Target, an AlpA family transcriptional regulator from Vibrio (possibly a single domain of it): MFTKHQISEILSISEGTIAKLPNFPEKIDSPYLSNLVLYKKDDVFTWLCNVINTREGCKHYQGEIEKERVIRLSELTGILNVSKSHIYAQIEKSNLPRPIKLGKRASGWLLSEINDTLLQSGLDEIA

Starting nanobody, numbered sequentially along the chain: QVQLVESGGGLVQAGGSLRLSCAASGFTSRIYGAYWYRQAPGKEREWVAAIVYSSGRTEYADSVKGRFTISRDNAKNTVYLQMNSLKPEDTAVYYCYVLSKKQYWGQGTQVTVSA

The two are predicted to dock like this:
Amino acid sequence: MFTKHQISEILSISEGTIAKLPNFPEKIDSPYLSNLVLYKKDDVFTWLCNVINTREGCKHYQGEIEKERVIRLSELTGILNVSKSHIYAQIEKSNLPRPIKLGKRASGWLLSEINDTLLQSGLDEIA
Amino acid sequence: QVQLVESGGGLVQAGGSLRLSCAASGFTSRIYGAYWYRQAPGKEREWVAAIVYSSGRTEYADSVKGRFTISRDNAKNTVYLQMNSLKPEDTAVYYCYVLSKKQYWGQGTQVTVSA
């Protein structure tokens, strides 16, 4: 089971954004905690994997879904110590994959994709 | 070794039906879900349907809702796509995809719908 907070951390979005995500799985009411909103992990992972696989220009995803998180553009600029313009140039050169689109204003990269890029550049992986 | 083998594709007239199968073997980890994707020549791969293994919950692309049904037989470790009321625009290579600890793609099976 995932809480809204756990989903917001995995996807790097606000809790309020979760309800706006296209085709996001339905919540489950807790039988013991009436104000606690839960989601089945299998539902969330199945949804996320489909979002990854339907990305335009998609490479086949072959990662460990339980270890993934989404890195948004602002975090990525800090990790790579580069400008936003540099990141977009790397996408055009096919050095970075296109971001996955979680929703209308929510996109980013998978942790595994960023770690692959860091390793190819001789840099340490991030968590 | 994990293997996914699709079968059941072929040539069919518009309005007809086909049933695709995806036989899964060699899995040692929990399966979260299974999917059907399709790719027509010169087009991007598109999602068709998904099934969540724990709940049996299904989802479909708008273009196939009401015509296609994804299902599974847990005993046979097989995922199915029942395709009814087929249209020429359903012509594509259909791929099975399984989400476990890792992800696996089948080799694809051709579906051709003639007018």

The site combined a helical face of the target, from Asp42 to Asn53, with the stretch from His60 to Glu66 and the loop residues Asn23, Pro25 and Lys40. It offered acidic groups, amides and a nonpolar patch formed by Phe45, Cys49 and Ile65. All structures and binding effects were computed, and none was measured. Below, changed residues belong to the nanobody and their contact partners to the target.

## Mutant 1: Y97F+S100F

In CDR3, Tyr97 lay against the target's Cys49 and Asn53 and hydrogen-bonded to the latter, while Ser100 grazed Ile65. Predicted affinity was far lower than for the starting design, and no reliable complex emerged. Loss of the tyrosine hydroxyl or added bulk at position 100 could have been responsible.

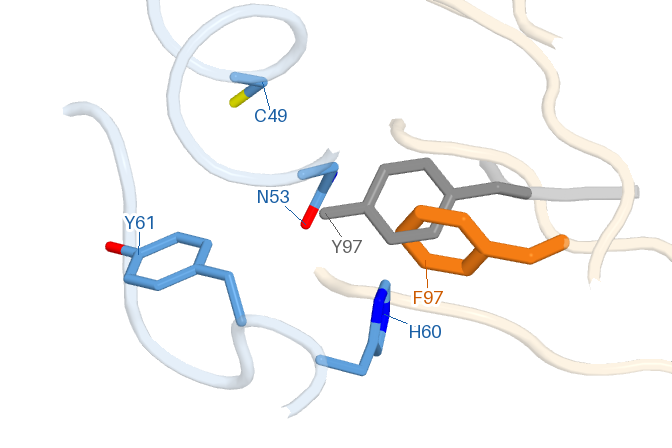
Y97F beside Cys49 and Asn53, with the old side chain gray, the new one orange and target residues blue. Only one of the repeated predictions is pictured each time, with dashes for its possible hydrogen bonds; only those that persist from model to model count as bonds in the text.

## Mutant 2: V52Y+L99F+Q103W

Val52 of CDR2 rested on Asp42, Asp43 and Thr46, and Leu99 covered the nonpolar patch. Gln103 ran along Tyr61 to Gly63, hydrogen-bonding to the Gly63 backbone. The calculation strongly disfavored this mutant and could not place it with confidence. Three larger aromatic side chains may have crowded the interface.

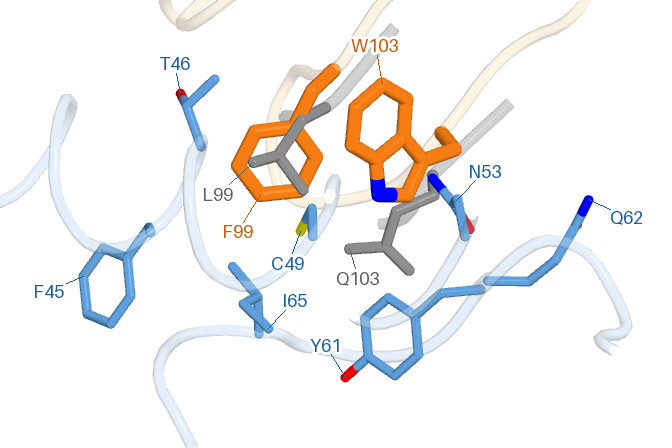
Q103W and L99F near the target's Phe45, Cys49, Tyr61 and Ile65.

## Mutant 3: Y32M+K102R

Tyr32 of CDR1 contacted Asp42, Phe45, Ile65 and Glu66, with a hydrogen bond to Glu66; Lys102 only brushed Gly63. Predicted binding was improved, and this mutant became the parent sequence.

Met32 kept the same neighbors without the hydrogen bond, and Arg102 skimmed Gln62. The nanobody's Arg30 added a salt bridge to Glu66, although its Ser54 lost its hold on Asp42. Flexible methionine may have suited Phe45 and Ile65 while freeing Glu66 for a charged partner, but neither change was tested alone.

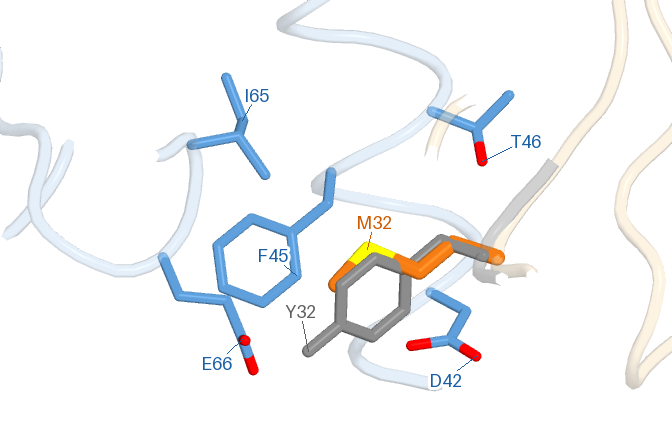
Y32M among the target's Asp42, Phe45, Ile65 and Glu66.

## Mutant 4: V52S+Q103F

Val52 sat on Asp42, Asp43 and Thr46, and Gln103 bonded to the Gly63 backbone. The mutant was expected to be a much weaker binder, with no dependable binding mode. Phenylalanine cannot reproduce an amide's hydrogen bond, which offered one possible explanation.

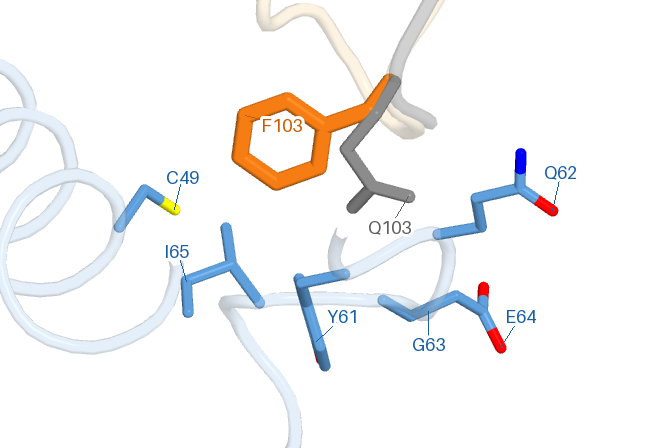
Q103F beside target residues Tyr61 to Ile65.

## Mutant 5: E59Y+Q103Y

Glu59 made marginal contact with Asn23, whereas Gln103 lay on Tyr61 and Gln62 and bonded to Gly63. Predicted affinity fell sharply, and the pose became uncertain. If position 103 was the cause, a hydroxyl on a rigid ring could not stand in for glutamine's amide.

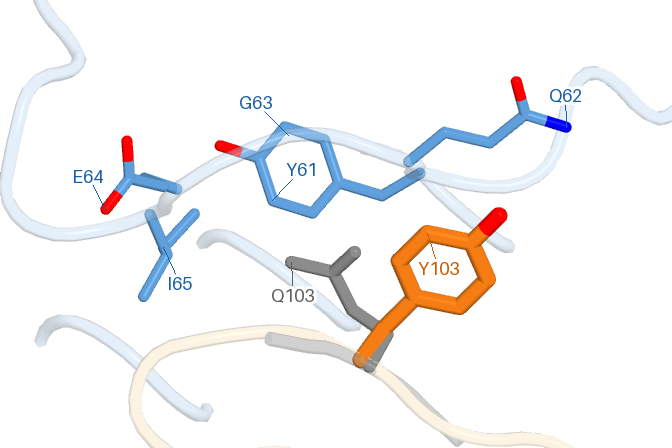
Q103Y against the target's Tyr61, Gln62 and Gly63.

## Mutant 6: S54T+Q103R

Ser54 hovered near Lys40, Asp42 and Asp43, and Gln103 held the Gly63 backbone. Predicted binding was greatly reduced.

Thr54 hydrogen-bonded to Asp42, while Arg103 moved onto His60 and Tyr61 and bonded to the Tyr61 backbone. The nanobody's Lys101 gained a salt bridge to Glu64, but its Glu44 approached the target's Glu56. That repulsion and the lost Gly63 bond may have outweighed the gains.

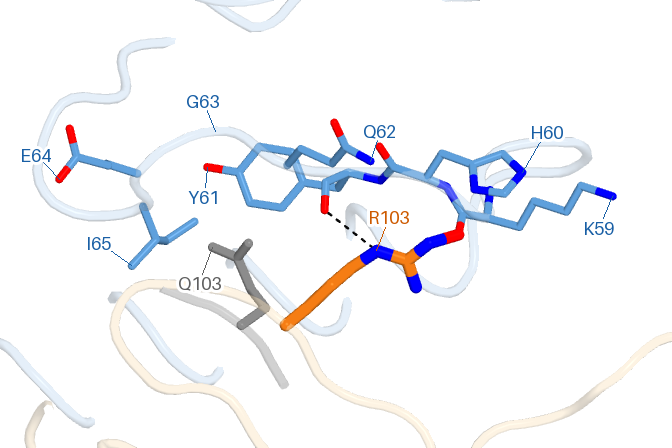
Q103R alongside the target's His60, Tyr61 and Gly63.

## Mutant 7: Y97Q+L99E

Tyr97 contacted Cys49 and Asn53, and Leu99 touched Cys49 and Ile65. This pair was heavily disfavored by the calculation, which found no convincing complex. Polar replacements probably covered the patch poorly, and burying a carboxylate there would be costly.

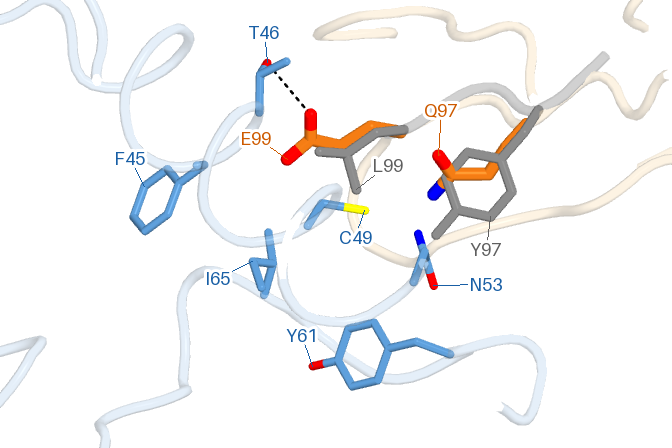
L99E and Y97Q facing the target's Phe45, Cys49, Asn53 and Ile65.

## Mutant 8: R57N+L99Y

Arg57 of CDR2 leaned on Pro25, and Leu99 on Cys49 and Ile65. Predicted affinity was much lower, and the nanobody's position was unresolved. Asparagine may have been too short to cover Pro25, or tyrosine too large for leucine's space.

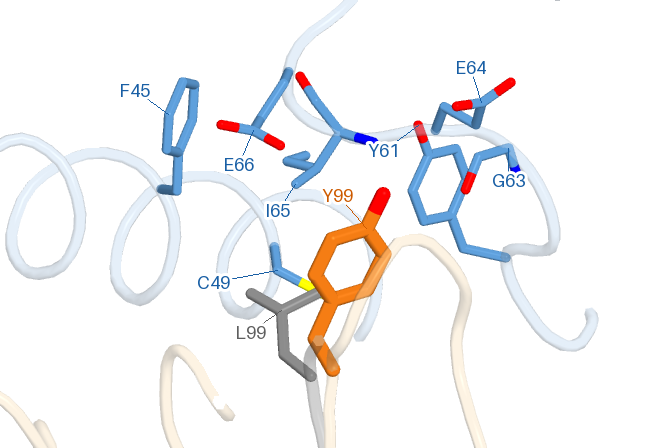
L99Y laid onto the parent's pose, near the target's Phe45, Cys49 and Ile65.

## Mutant 9: S54Y+L99N

Ser54 lightly touched Lys40, Asp42 and Asp43, while Leu99 met Cys49 and Ile65. A far weaker binder was predicted, without a trustworthy pose. Asparagine is close to leucine in size, so any harm at position 99 more likely came from polarity.

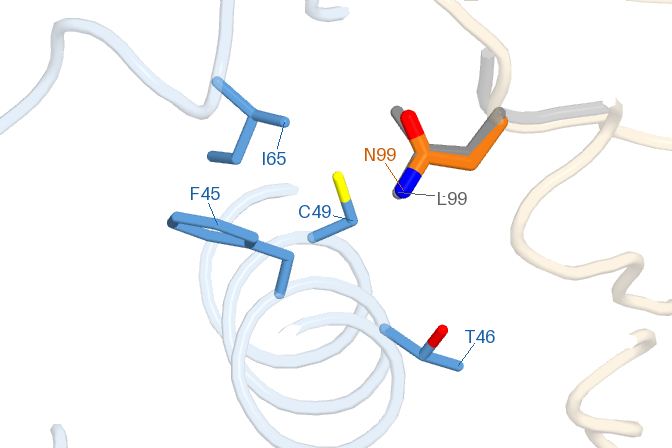
L99N opposite the target's Phe45, Cys49 and Ile65.

## Mutant 10: R30Y+M32I+Y35T

Arg30 formed salt bridges with Asp42 and Glu66, and Met32 touched both as well as Phe45 and Ile65. Tyr35 lay over Thr46 and Asn50, bonding to the Thr46 backbone. Predicted binding dropped steeply.

Tyr30 made only a hydrogen bond to Asp42, Ile32 touched Asp42 alone, and Thr35 bonded to Asn50. The nanobody's Tyr97 lost its bond to Asn53, and its Glu44 neared the target's Glu56. CDR1 apparently lacked both the charge and the reach this surface required.

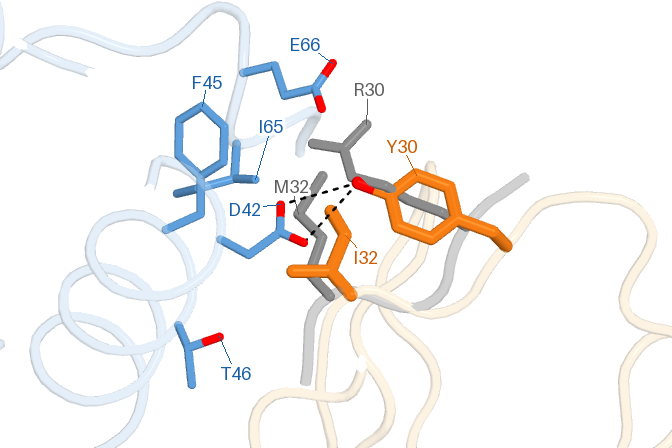
M32I and R30Y near the target's Asp42, Phe45, Ile65 and Glu66.

## Mutant 11: G56S+R102G

Gly56 had no lasting target contact, and Arg102 merely skimmed Gln62. The calculation favored this mutant, which became the new parent sequence.

Ser56 made no stable contact either, and Gly102 grazed Gly63. Nearby, the nanobody's Lys101 settled against Glu64 and its Trp105 hydrogen-bonded to His60. Glycine may have let CDR3 fit more closely, though the changed residues' own contacts did not explain the gain.

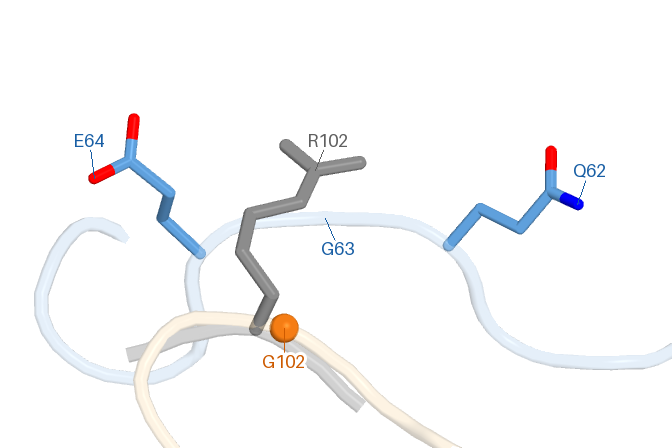
R102G next to the target's Gln62, Gly63 and Glu64.

## Mutant 12: Y35P+S55Y+Y97V

Tyr35 engaged Thr46 and Asn50, Ser55 touched Lys40 and bonded to Asp43, and Tyr97 met Cys49 and Asn53. Predicted affinity was far lower, with no well-defined complex. Both tyrosines facing the target helix were gone, and proline may also have distorted the nanobody's strand.

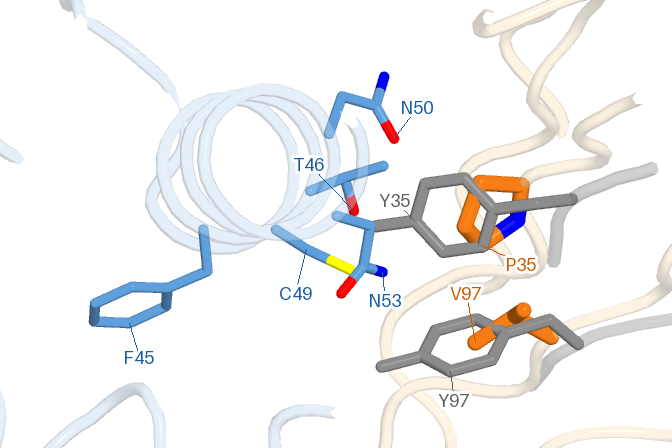
Y35P and Y97V facing the target's Thr46, Cys49, Asn50 and Asn53.

## Mutant 13: R57P+E59D+K101M

Arg57 rested on Pro25 and bonded to the Asn23 backbone, Glu59 brushed Asn23, and Lys101 lay against Glu64. The mutant was strongly disfavored by the calculation and could not be positioned reliably. Proline may have disturbed CDR2, and methionine removed a positive charge beside an acidic residue.

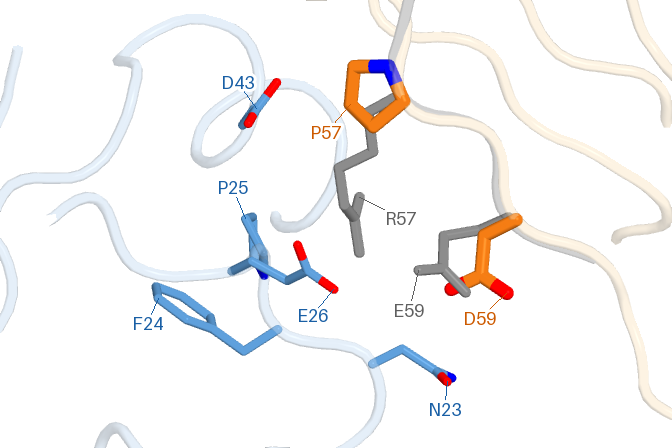
R57P and E59D laid onto the parent's pose, near the target's Asn23 and Pro25.

## Mutant 14: M32R+Q103Y

Met32 spanned Asp42, Phe45, Ile65 and Glu66, while Gln103 touched Tyr61 and bonded to Gly63. Much weaker binding was expected, and no credible pose was found. Arginine might have suited the acids but not the nonpolar residues between them. Q103Y had also appeared in mutant 5, so it could account for the loss by itself.

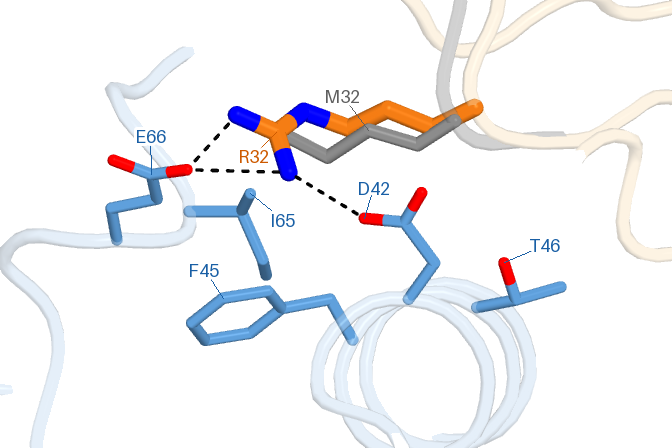
M32R among the target's Asp42, Phe45, Ile65 and Glu66.

## Mutant 15: V52S+Y53W+R57Y

Val52 contacted Asp42, Asp43 and Thr46, Tyr53 had no persistent partner, and Arg57 engaged Asn23 and Pro25. Predicted affinity was higher, and these changes were carried into the parent sequence.

Ser52 hydrogen-bonded to Asp43, as did the nanobody's Ser54, while Trp53 only grazed Asp42. Tyr57 spread across the target's Pro25, Asp43, Thr46 and Trp47. Small hydroxyl donors around the carboxylate and a broad ring beside it plausibly worked together, offsetting the nanobody's loss of Tyr37 contacts with Asn50 and Asn53. V52S had also been in mutant 4, so that loss probably reflected Q103F or the different surroundings.

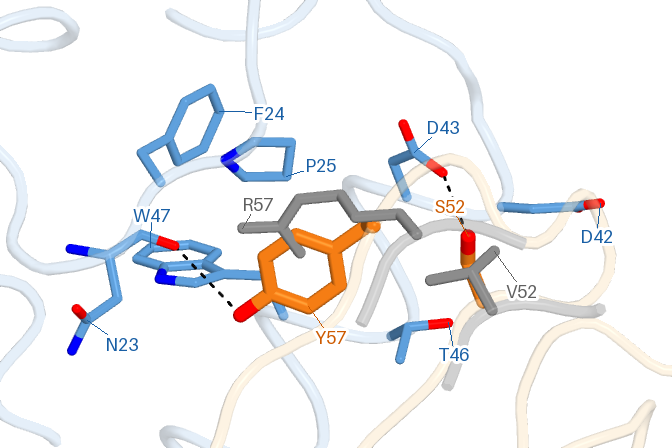
R57Y and V52S beside the target's Pro25, Asp43, Thr46 and Trp47.

## Mutant 16: Y97E+L99F

Tyr97 lay on Cys49 and bonded to Asn53, and Leu99 covered Phe45, Cys49 and Ile65. Predicted binding was reduced, though less severely than in the earlier losses.

Phe99 retained the patch and added Thr46, whereas Glu97 left the helix to hydrogen-bond with His60. CDR2 gained bonds to Asp42, but the nanobody's Lys101 lost Glu64. The patch therefore seemed able to accommodate phenylalanine, making position 97 the likelier source of the loss.

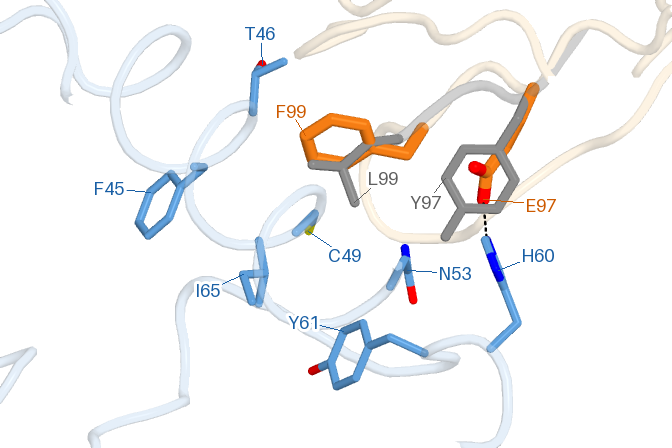
L99F and Y97E near the target's Phe45, Cys49, Asn53 and His60.

## Mutant 17: R30L+Y97L

Arg30 formed a salt bridge with Asp42, and Tyr97 contacted Cys49 and Asn53. The calculation disfavored this mutant by a wide margin.

Leu30 had no lasting partner and Leu97 scarcely reached Asn53. The nanobody's bonds from Ser54 to Asp43 and from Glu59 to Asn50 also disappeared. Leucine offers neither charge nor hydroxyl, and contacts gained elsewhere apparently did not compensate.

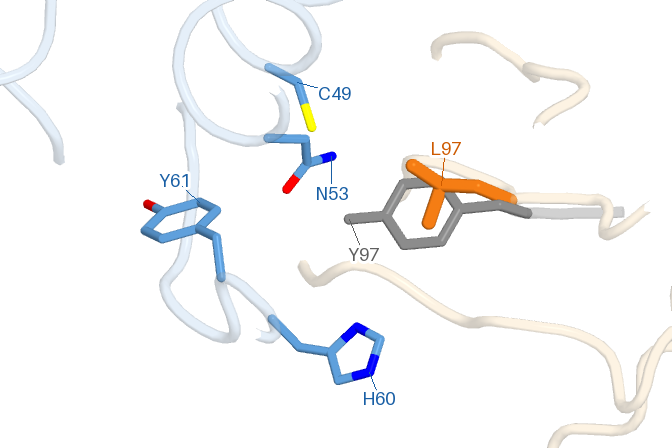
Y97L beside the target's Cys49 and Asn53.

## Mutant 18: S52Q+E59Q

Ser52 touched Asp42 and bonded to Asp43, while Glu59 hydrogen-bonded to Asn23 and Asn50. The mutant was expected to be a much weaker binder.

Gln52 lay on Asp43 and Thr46 without a hydrogen bond, and Gln59 bonded to the Asn23 backbone but not to Asn50. The nanobody's Ser54 lost its bond to Asp43, though its Ser55 gained one, and its Met32 left Phe45. The longer side chain at position 52 may have pushed the neighboring loops out of register.

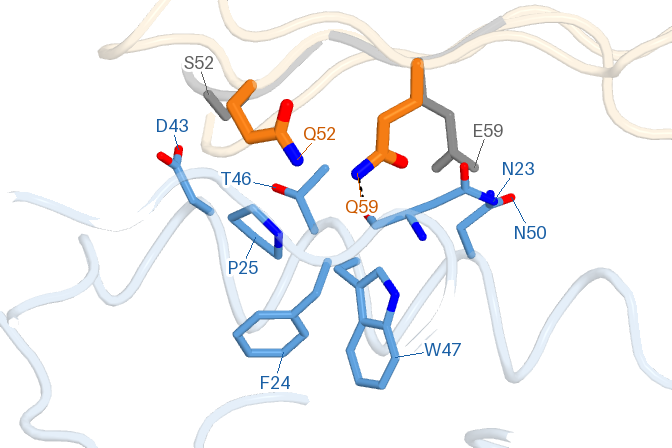
S52Q and E59Q near the target's Asn23, Asp43, Thr46 and Asn50.

## The final design and the target's preferences

Mutant 15 was the best design overall. It differed from the start by Y32M+V52S+Y53W+G56S+R57Y+K102G, and had far higher predicted affinity and a confidently modelled interface.

Final sequence: QVQLVESGGGLVQAGGSLRLSCAASGFTSRIMGAYWYRQAPGKEREWVAAISWSSSYTEYADSVKGRFTISRDNAKNTVYLQMNSLKPEDTAVYYCYVLSKGQYWGQGTQVTVSA

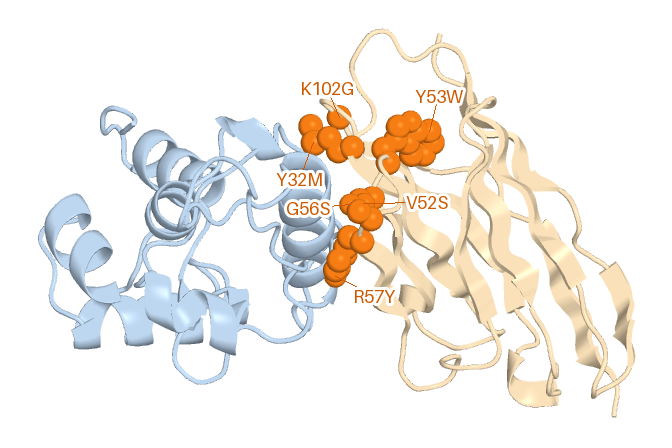
The final complex, with the target pale blue, the nanobody pale orange and side chains that differ from the start as orange spheres.

The predictions favored nonpolar side chains, the nanobody's Met32 and Leu99, over the target's Phe45, Cys49 and Ile65. At the acidic end of the site they favored Arg30 opposite Asp42, and serines at positions 52, 54 and 56 bonding to Asp43. Tyrosines supplied both surface and hydrogen bonds: Tyr35 at the target's Thr46 and Asn50, and Tyr97 at Cys49 and Asn53, while Tyr57 covered Pro25 and Trp47. The nanobody's Glu59 bridged Asn23 and Asn50, and its Gln103 held the Gly63 backbone, flanked by Lys101 on Glu64 and Trp105 on His60.

The calculation disfavored every mutant that replaced Arg30, Tyr35, Glu59, Tyr97, Leu99 or Gln103. Because changes always came in combination, the individual preferences remained inferences. The most consistent warnings were against polar residues at position 99, aromatic rings or arginine at position 103, and anything other than tyrosine at position 97.